# Swapping residues in a minibinder against a Bacillales DUF4143 protein

The target was a DUF4143 domain-containing protein from Bacillales.

Target sequence: MNLKGDISTFFRFLEVGVFETENEFSLQHELGIFLRTMIESPYKLQFGRSVNFFYPNEKGQKSEIDIVIYNPATEERYGIELNFPNKGQHVEQMFHLIKDIKFMEEVKKLGFTKTYAVTYVEDALYYRGSKTDGIYAYFRSNKPIQGVIQKHGGKKEESLQIENTYKVRWNSLGNGGKYYIVET

Starting minibinder: GFTEEEKELLKEMLDKIFAAHADTKNKELKKNLAAAQDKFNDPDVTDEELRDGFKAVMEEVRQ

Predicted complex (target, then binder):
């Protein structure tokens, strides 16, 4: 299974108008329809599947993965967290995007075959703007996401620890949007 | 425009949607599937026509 390649192809089809989206729910639905047509028996695709479905003894985790593809006869499992932030509050939303990378990193450590954090934006302020320091650096200046990530500002100060190193690499679409795929 | 690989993928997706909805009562979906399949068999079809045909199918599938 080439799931990263399939996700990239989905965004190509979004670019040319084969798929359409208005919000994160519709984007997830369209991606799920596309992926369901691409996968074959015995793979299953489920939305919002709890981590506890695969690992009943895990506690304290964000419990649901937006899209899971798995073979029920094996331990082959793929997870996708999908984001389409479109309501402003950029510091809060950028920190949420990094929290989803952390979540997929944790799901990978539990034994998933591959895990992805995928983000689609139409708001240019996620990849461009006058502020290029702090949390903005990860999204606007290609600063590697690693170590302690701090949210300064917003409703409260918050931090988290990223174990590996990731980079946000925006891919431009002819429809004006951009996306990235982070494999954890 | 679409590459040949992308066109083959769209056709494969359309065939799978057709098979999944073979017994549908949705007359508009049936009509749009048939029209889209005809477009894939048309040697003069434009990429815009292929996209629009698939989009019309997806509008009915979303319902």
């Amino acid at each position: 299974m080439n799931l990263k390649g399939d996700i990239s192809t989905f965004f190509r089809f979004l670019e040319v108008g084969v798929f359409e989206t208005e919000n994160e729910f519709s984007l997830q639905h369209e991606l799920g329809i596309f992926l369901r047509t691409m996968i074959e028996s015995p793979y299953k695709l489920q939305f919002g599947r709890s981590v506890n479905f695969f690992y009943p003894n895990e506690k304290g985790q964000k419990s649901e993965i937006d899209i899971v593809i798995y073979n029920p006869a094996t331990e082959e499992r793929y997870g996708i967290e999908l984001n389409f932030p479109n309501k402003g509050q950029h510091v809060e939303q950028m920190f949420h995007l990094i929290k989803d990378i952390k979540f997929m990193e944790e799901v990978k450590k539990l034994g998933f075959t591959k895990t992805y954090a995928v983000t689609y934006v139409e708001d240019a302020l996620y990849y461009r703007g006058s502020k290029t320091d702090g949390i903005y650096a990860y999204f606007r200046s290609n600063k590697p996401i690693q170590g302690v990530i701090q949210k300064h500002g917003g409703k409260k100060e918050e931090s988290l620890q990223i174990e590996n190193t990731y980079k946000v690499r925006w891919n431009s679409l002819g429809n004006g949007g951009k996306y990235y795929i982070v494999e954890t | 425009g679409f590459t040949e690989e992308e066109k083959e993928l769209l056709k494969e997706m359309l065939d799978k949607i057709f098979a999944a909805h073979a017994d549908t009562k949705n007359k508009e979906l049936k009509k749009n599937l048939a029209a889209a399949q005809d477009k894939f068999n048309d040697p003069d079809v434009t990429d815009e026509e292929l996209r629009d045909g698939f989009k019309a199918v997806m509008e009915e599938v979303r319902q």

Every structure and every effect on binding below came from a computational model's prediction and assessment of the interface, and none was measured.

## Step 1: R51L

Swapping Arg51 for leucine in the binder's third helix raised computed binding. The starting design had no reliable placement on the target, whereas Leu51 settled against target Val18. A hydrophobic side chain probably suited that nonpolar loop residue better than a charged one. This design became the baseline.

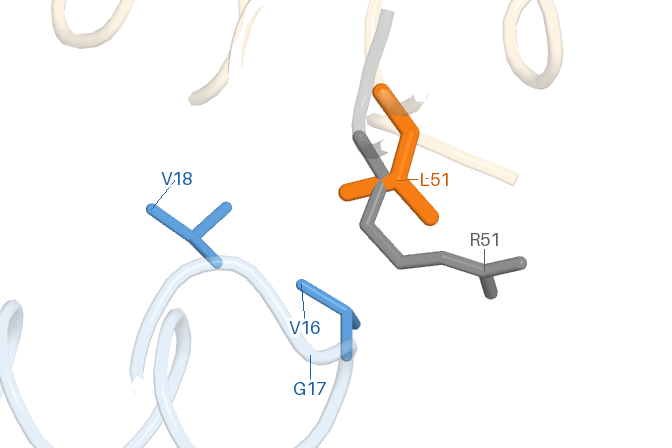
R51L beside target Val16, Gly17 and Val18, with the old side chain in gray, the new one in orange and target residues in blue. Here and below, any dashes link polar atoms that lie close in one sampled model; the text follows the consensus of the predictions, so the two can differ.

## Step 2: V57I

V57I, also in helix 3, ranked lower and was dropped. Binder Val57 had made no consistent contact with the target, yet with isoleucine there the binding mode became uncertain. The contacts did not explain why.

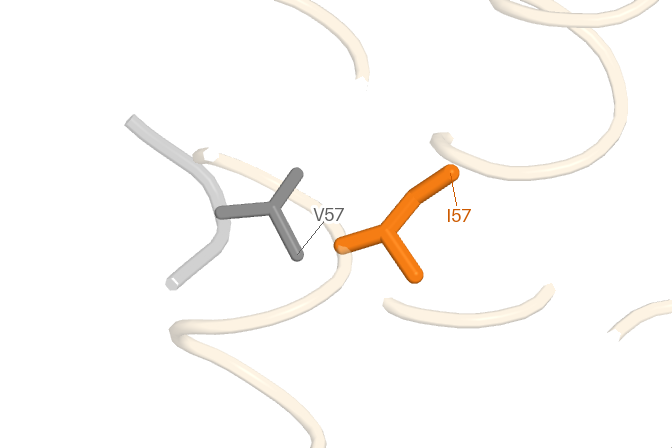
V57I, with no target residue near enough to be drawn.

## Step 3: A20I

Predicted affinity increased with A20I in helix 1. Binder Ala20 had not steadily reached the target, while Ile20 just grazed target Thr37, so the extra reach may have helped. The swap joined R51L in the baseline.

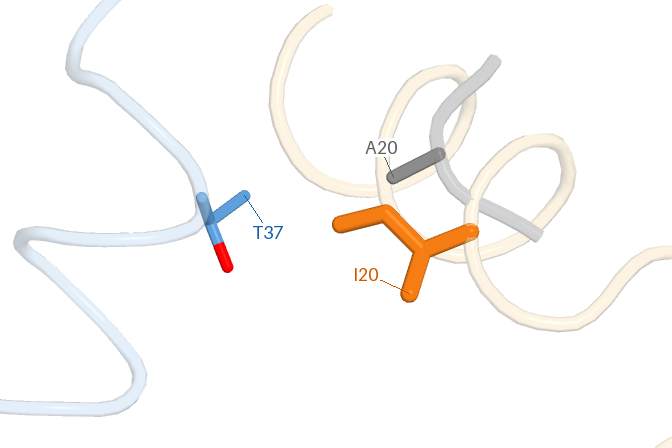
A20I next to target Thr37.

## Step 4: F2Y and I20F

Pairing F2Y in the binder's N-terminal loop with I20F had a strongly negative predicted effect. Phe2 had rested on target Val16 and Ile20 had brushed target Thr37, but the variant could not be placed with confidence. The added hydroxyl, the bulkier ring at position 20 or both could have been responsible, and neither swap was kept.

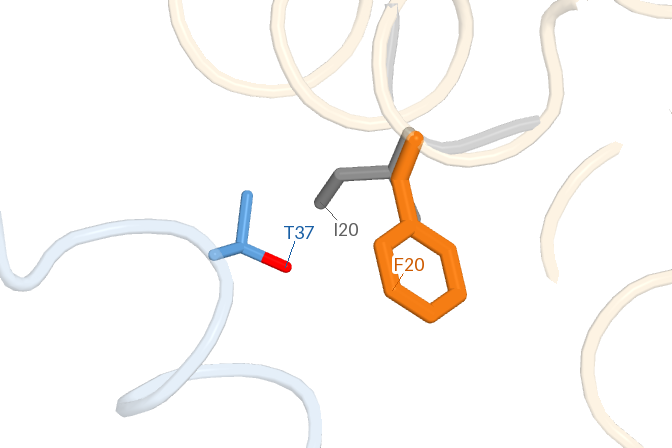
I20F near target Thr37, with the variant laid onto the earlier design's pose.

## Step 5: E12Y and K55R

Computed binding fell sharply with E12Y in helix 1 plus K55R in helix 3. Binder Glu12 had lain against target Met38, near the like charge of target Glu40, and binder Lys55 against target Gly17. Removing a possible repulsion looked helpful on paper, but no well-defined complex emerged. The two effects could not be separated, and the baseline stood.

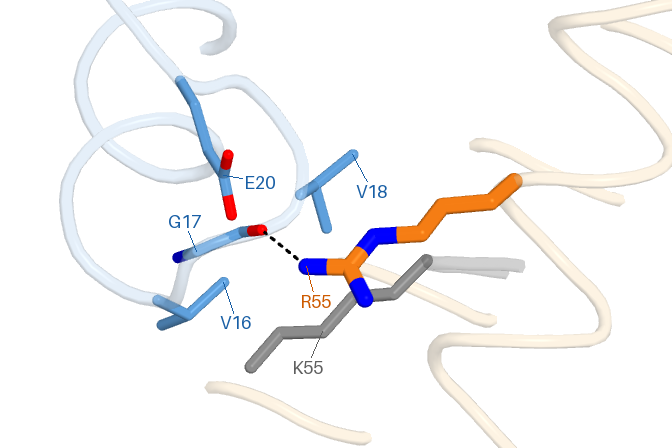
K55R with target Val16, Gly17, Val18 and Glu20.

## Step 6: L9Q

L9Q, in helix 1, ranked far lower than the baseline and was discarded. Binder Leu9 had packed against target Phe13, and the glutamine variant lacked a dependable pose. A polar amide was probably a poor replacement for leucine against that aromatic ring.

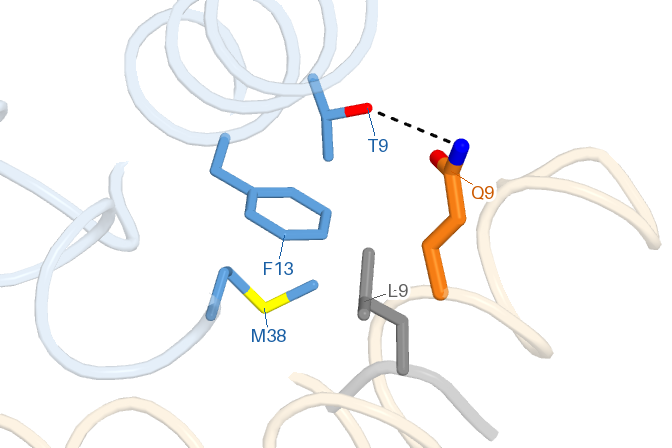
L9Q with target Thr9, Phe13 and Met38.

## Step 7: R62M

With R62M at the end of helix 3, predicted affinity was much lower. Binder Arg62 had leaned on target Glu20 and formed salt bridges with both it and target Glu30. Methionine offered length without charge, which likely explained why the binder's placement became unreliable. Arginine stayed.

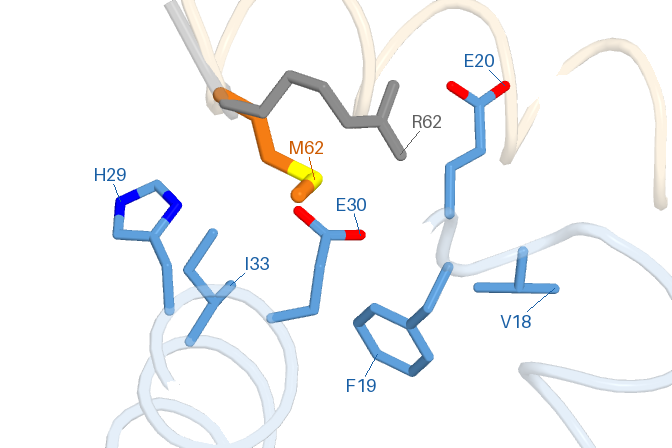
R62M superimposed on the earlier design's pose, among target Val18, Phe19, Glu20, His29, Glu30 and Ile33.

## Step 8: I20M

The predicted effect of I20M was positive, and the swap entered the baseline. Where binder Ile20 had skimmed only target Thr37, Met20 lightly touched target Arg36 as well, although binder Met13 lost its packing against target Met38. The longer, more flexible chain may have fitted this spot more easily, but such faint contacts were thin evidence.

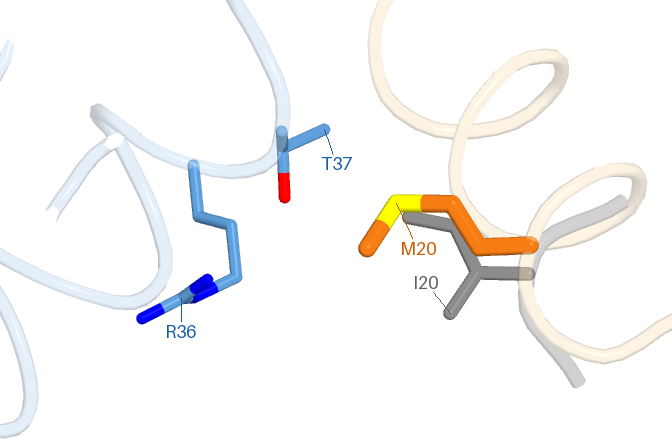
I20M beside target Arg36 and Thr37.

## Step 9: F2Y and L9E

F2Y combined with L9E sent computed binding down steeply, and both were left behind. Binder Phe2 and Leu9 had sat against target Val16 and Phe13, respectively, while the variant found no convincing position. A charge beside Phe13 was a plausible culprit, given the glutamine result, but F2Y could also have contributed.

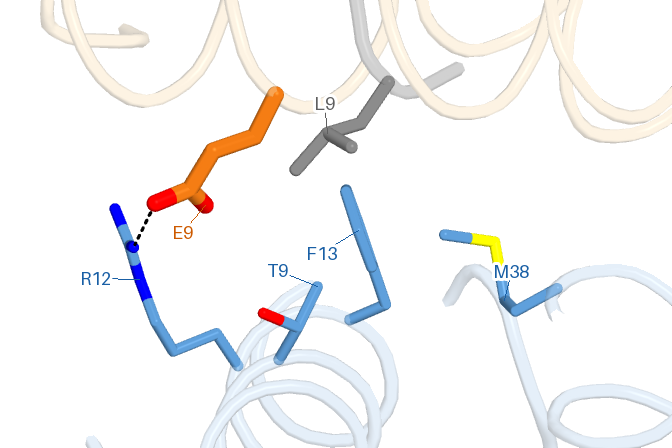
L9E with target Thr9, Arg12, Phe13 and Met38.

## Step 10: L9F

Predicted affinity decreased greatly with L9F alone. The fit of binder Leu9 against target Phe13 gave way to an uncertain complex, even though the side chain remained nonpolar. That suggested size and shape mattered here along with hydrophobicity. The baseline kept leucine.

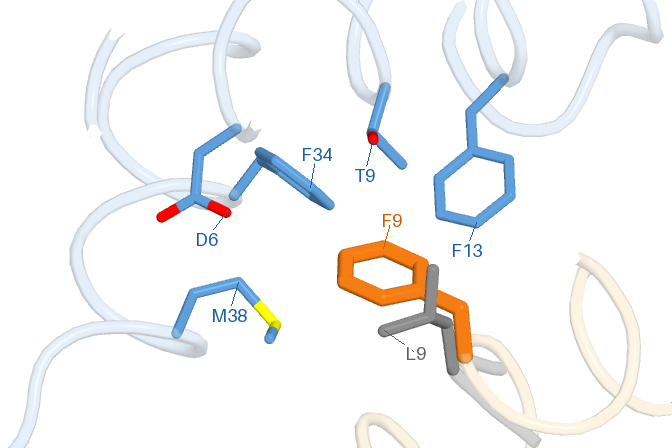
L9F among target Asp6, Thr9, Phe13, Phe34 and Met38.

## Step 11: F54R

F54R, in helix 3, ranked far lower and was not retained. Binder Phe54 had covered target Val18, and the arginine variant had no trustworthy placement. As in step 1, the surface around Val18 seemed to favor a hydrophobic partner over a charged one.

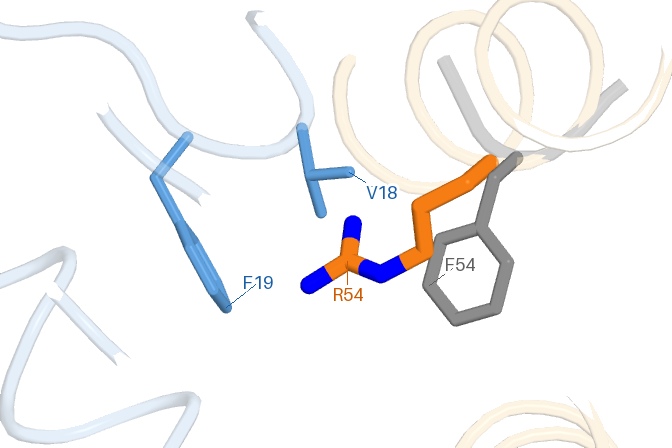
F54R overlaid on the earlier design's pose, beside target Val18 and Phe19.

## Step 12: V61A

Trimming a helix 3 side chain with V61A had a large negative predicted effect. Binder Val61 had nestled against target Ile33, and with alanine the binding mode was unresolved. A lone methyl group was probably too short to maintain that hydrophobic contact. Valine remained in the baseline.

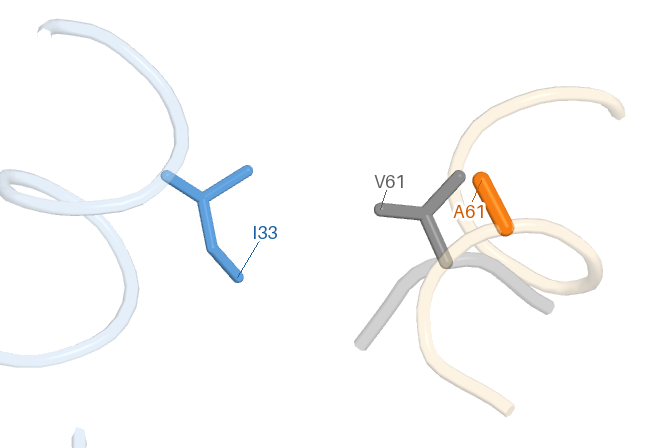
V61A next to target Ile33.

## Step 13: K55E

The charge reversal K55E left predicted affinity much lower and was dropped. Binder Lys55 had lain along target Gly17 without forming a salt bridge, and the glutamate variant did not dock reliably. It may have lost the packing of lysine's long hydrocarbon stem, or been repelled by target Glu20 in the same loop.

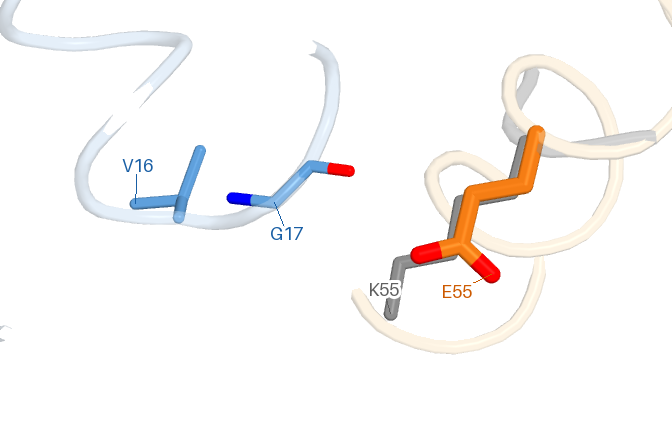
K55E beside target Val16 and Gly17.

## Step 14: L9K and K55Q

Together, L9K and K55Q ranked far lower, leaving the baseline unchanged. Binder Lys9 still lay against target Phe13, and Gln55 traded lysine's packing on target Gly17 for a hydrogen bond to its backbone.

Elsewhere, binder Glu12 and Met13 gained contact with target Met38, and binder Arg62 hydrogen-bonded to the backbone of target Val18. However, binder Met58 stopped packing against target Phe19, as did Arg62 against target Glu20. Those losses, or a charge next to Phe13, may have outweighed the gains, though neither swap could be blamed alone.

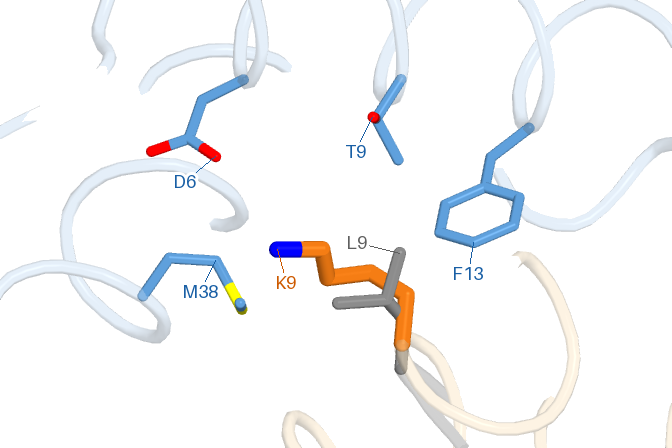
L9K with target Asp6, Thr9, Phe13 and Met38.

## Step 15: M20F

Computed binding went down heavily with M20F, so methionine stayed. Binder Met20 had made glancing contact with target Arg36 and Thr37, whereas phenylalanine left the pose in doubt. Since isoleucine and methionine had each helped, the site appeared to welcome more reach than alanine offered, but not a rigid ring.

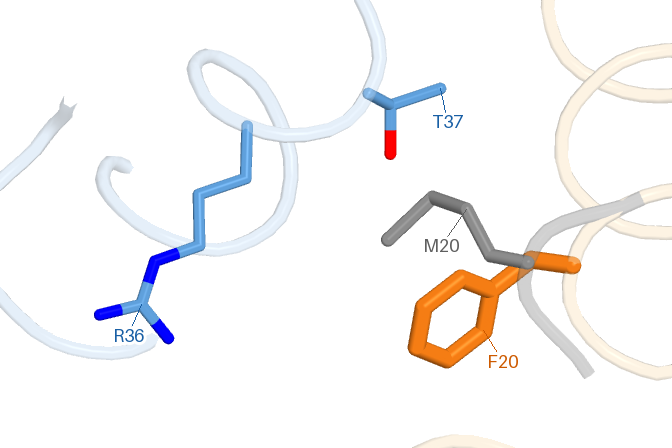
M20F near target Arg36 and Thr37.

## Step 16: I17Y

For I17Y, one turn earlier in helix 1, the predicted effect was strongly negative. Binder Ile17 had only brushed target Thr37, yet the tyrosine variant had no clear binding mode. There may have been too little room for a large aromatic side chain. The swap was set aside.

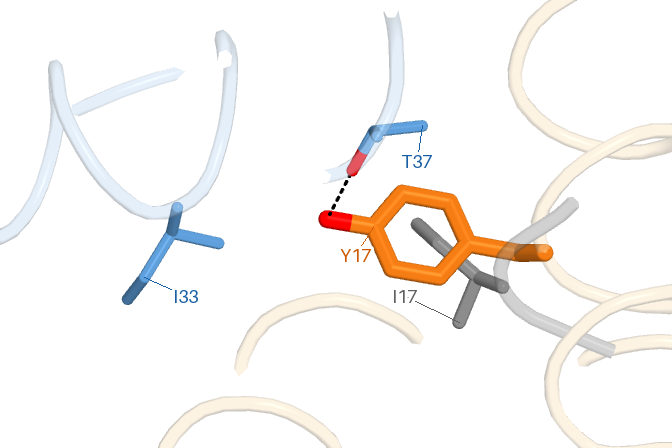
I17Y with target Ile33 and Thr37.

## Step 17: F2L and F18V

F2L in the N-terminal loop, together with F18V in helix 1, increased predicted affinity greatly, and both were kept. Binder Phe2 had packed against target Val16, while Leu2 merely grazed target Arg12. Neither Phe18 nor Val18 of the binder contacted the target consistently.

The new packing and bonding appeared elsewhere: binder Glu12 and Met13 met target Met38, and binder Arg62 hydrogen-bonded to the backbone of target Val18. Step 14 had gained the same contacts, but this time the packing on target Phe19 and Glu20 survived. Smaller side chains may have let the helices seat better, though the credit could not be divided between the swaps.

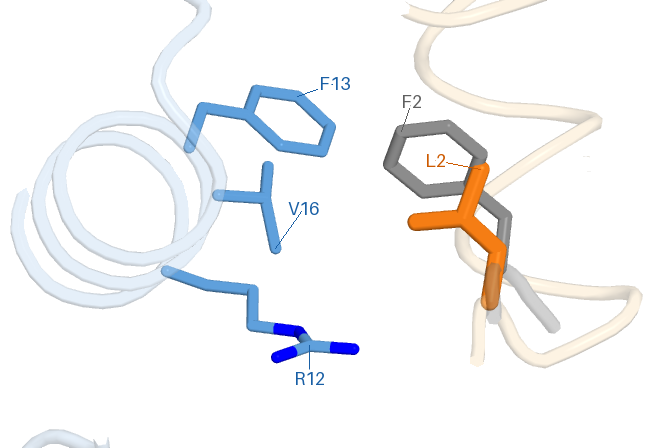
F2L with target Arg12, Phe13 and Val16.

## The resulting design

The step 17 design was the best overall. It carried F2L, F18V, A20M and R51L, ranked far higher than the start and had a confidently predicted interface.

Final sequence: GLTEEEKELLKEMLDKIVAMHADTKNKELKKNLAAAQDKFNDPDVTDEELLDGFKAVMEEVRQ

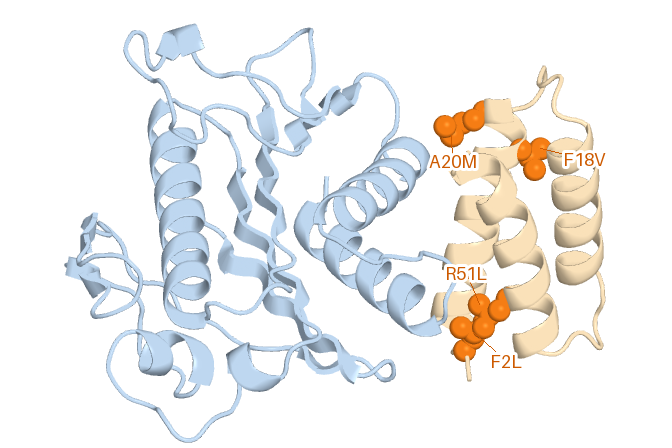
The whole final complex, with the target in pale blue, the binder in pale orange and the side chains that differ from the start as orange spheres.

## What this target wanted from a binder

The predictions favored a hydrophobic center. On helix 1, binder Leu9 and Leu10 met target Phe13, and binder Met13 lay against target Phe19, Phe34 and Met38. On helix 3, binder Leu51 ended up on target Val16, with binder Phe54, Lys55 and Met58 on target Val18, Gly17 and Phe19, respectively. Single swaps supported leucine at binder positions 9 and 51, phenylalanine at 54, lysine at 55 and valine at 61. Near target Thr37, they favored isoleucine at 17 and methionine at 20.

Complementary charges flanked that center. Binder Arg62 paired with target Glu20 and Glu30, and replacing it was costly. Binder Glu6 and Lys16 formed salt bridges with target Arg12 and Glu40, respectively, although neither was varied.

The predictions disfavored aromatic rings at binder positions 9, 17 and 20, polar or charged residues at 9, arginine at 51 or 54, glutamate at 55, isoleucine at 57 and alanine at 61. They preferred smaller aliphatic residues to the phenylalanines at 2 and 18, a change tested only as a pair.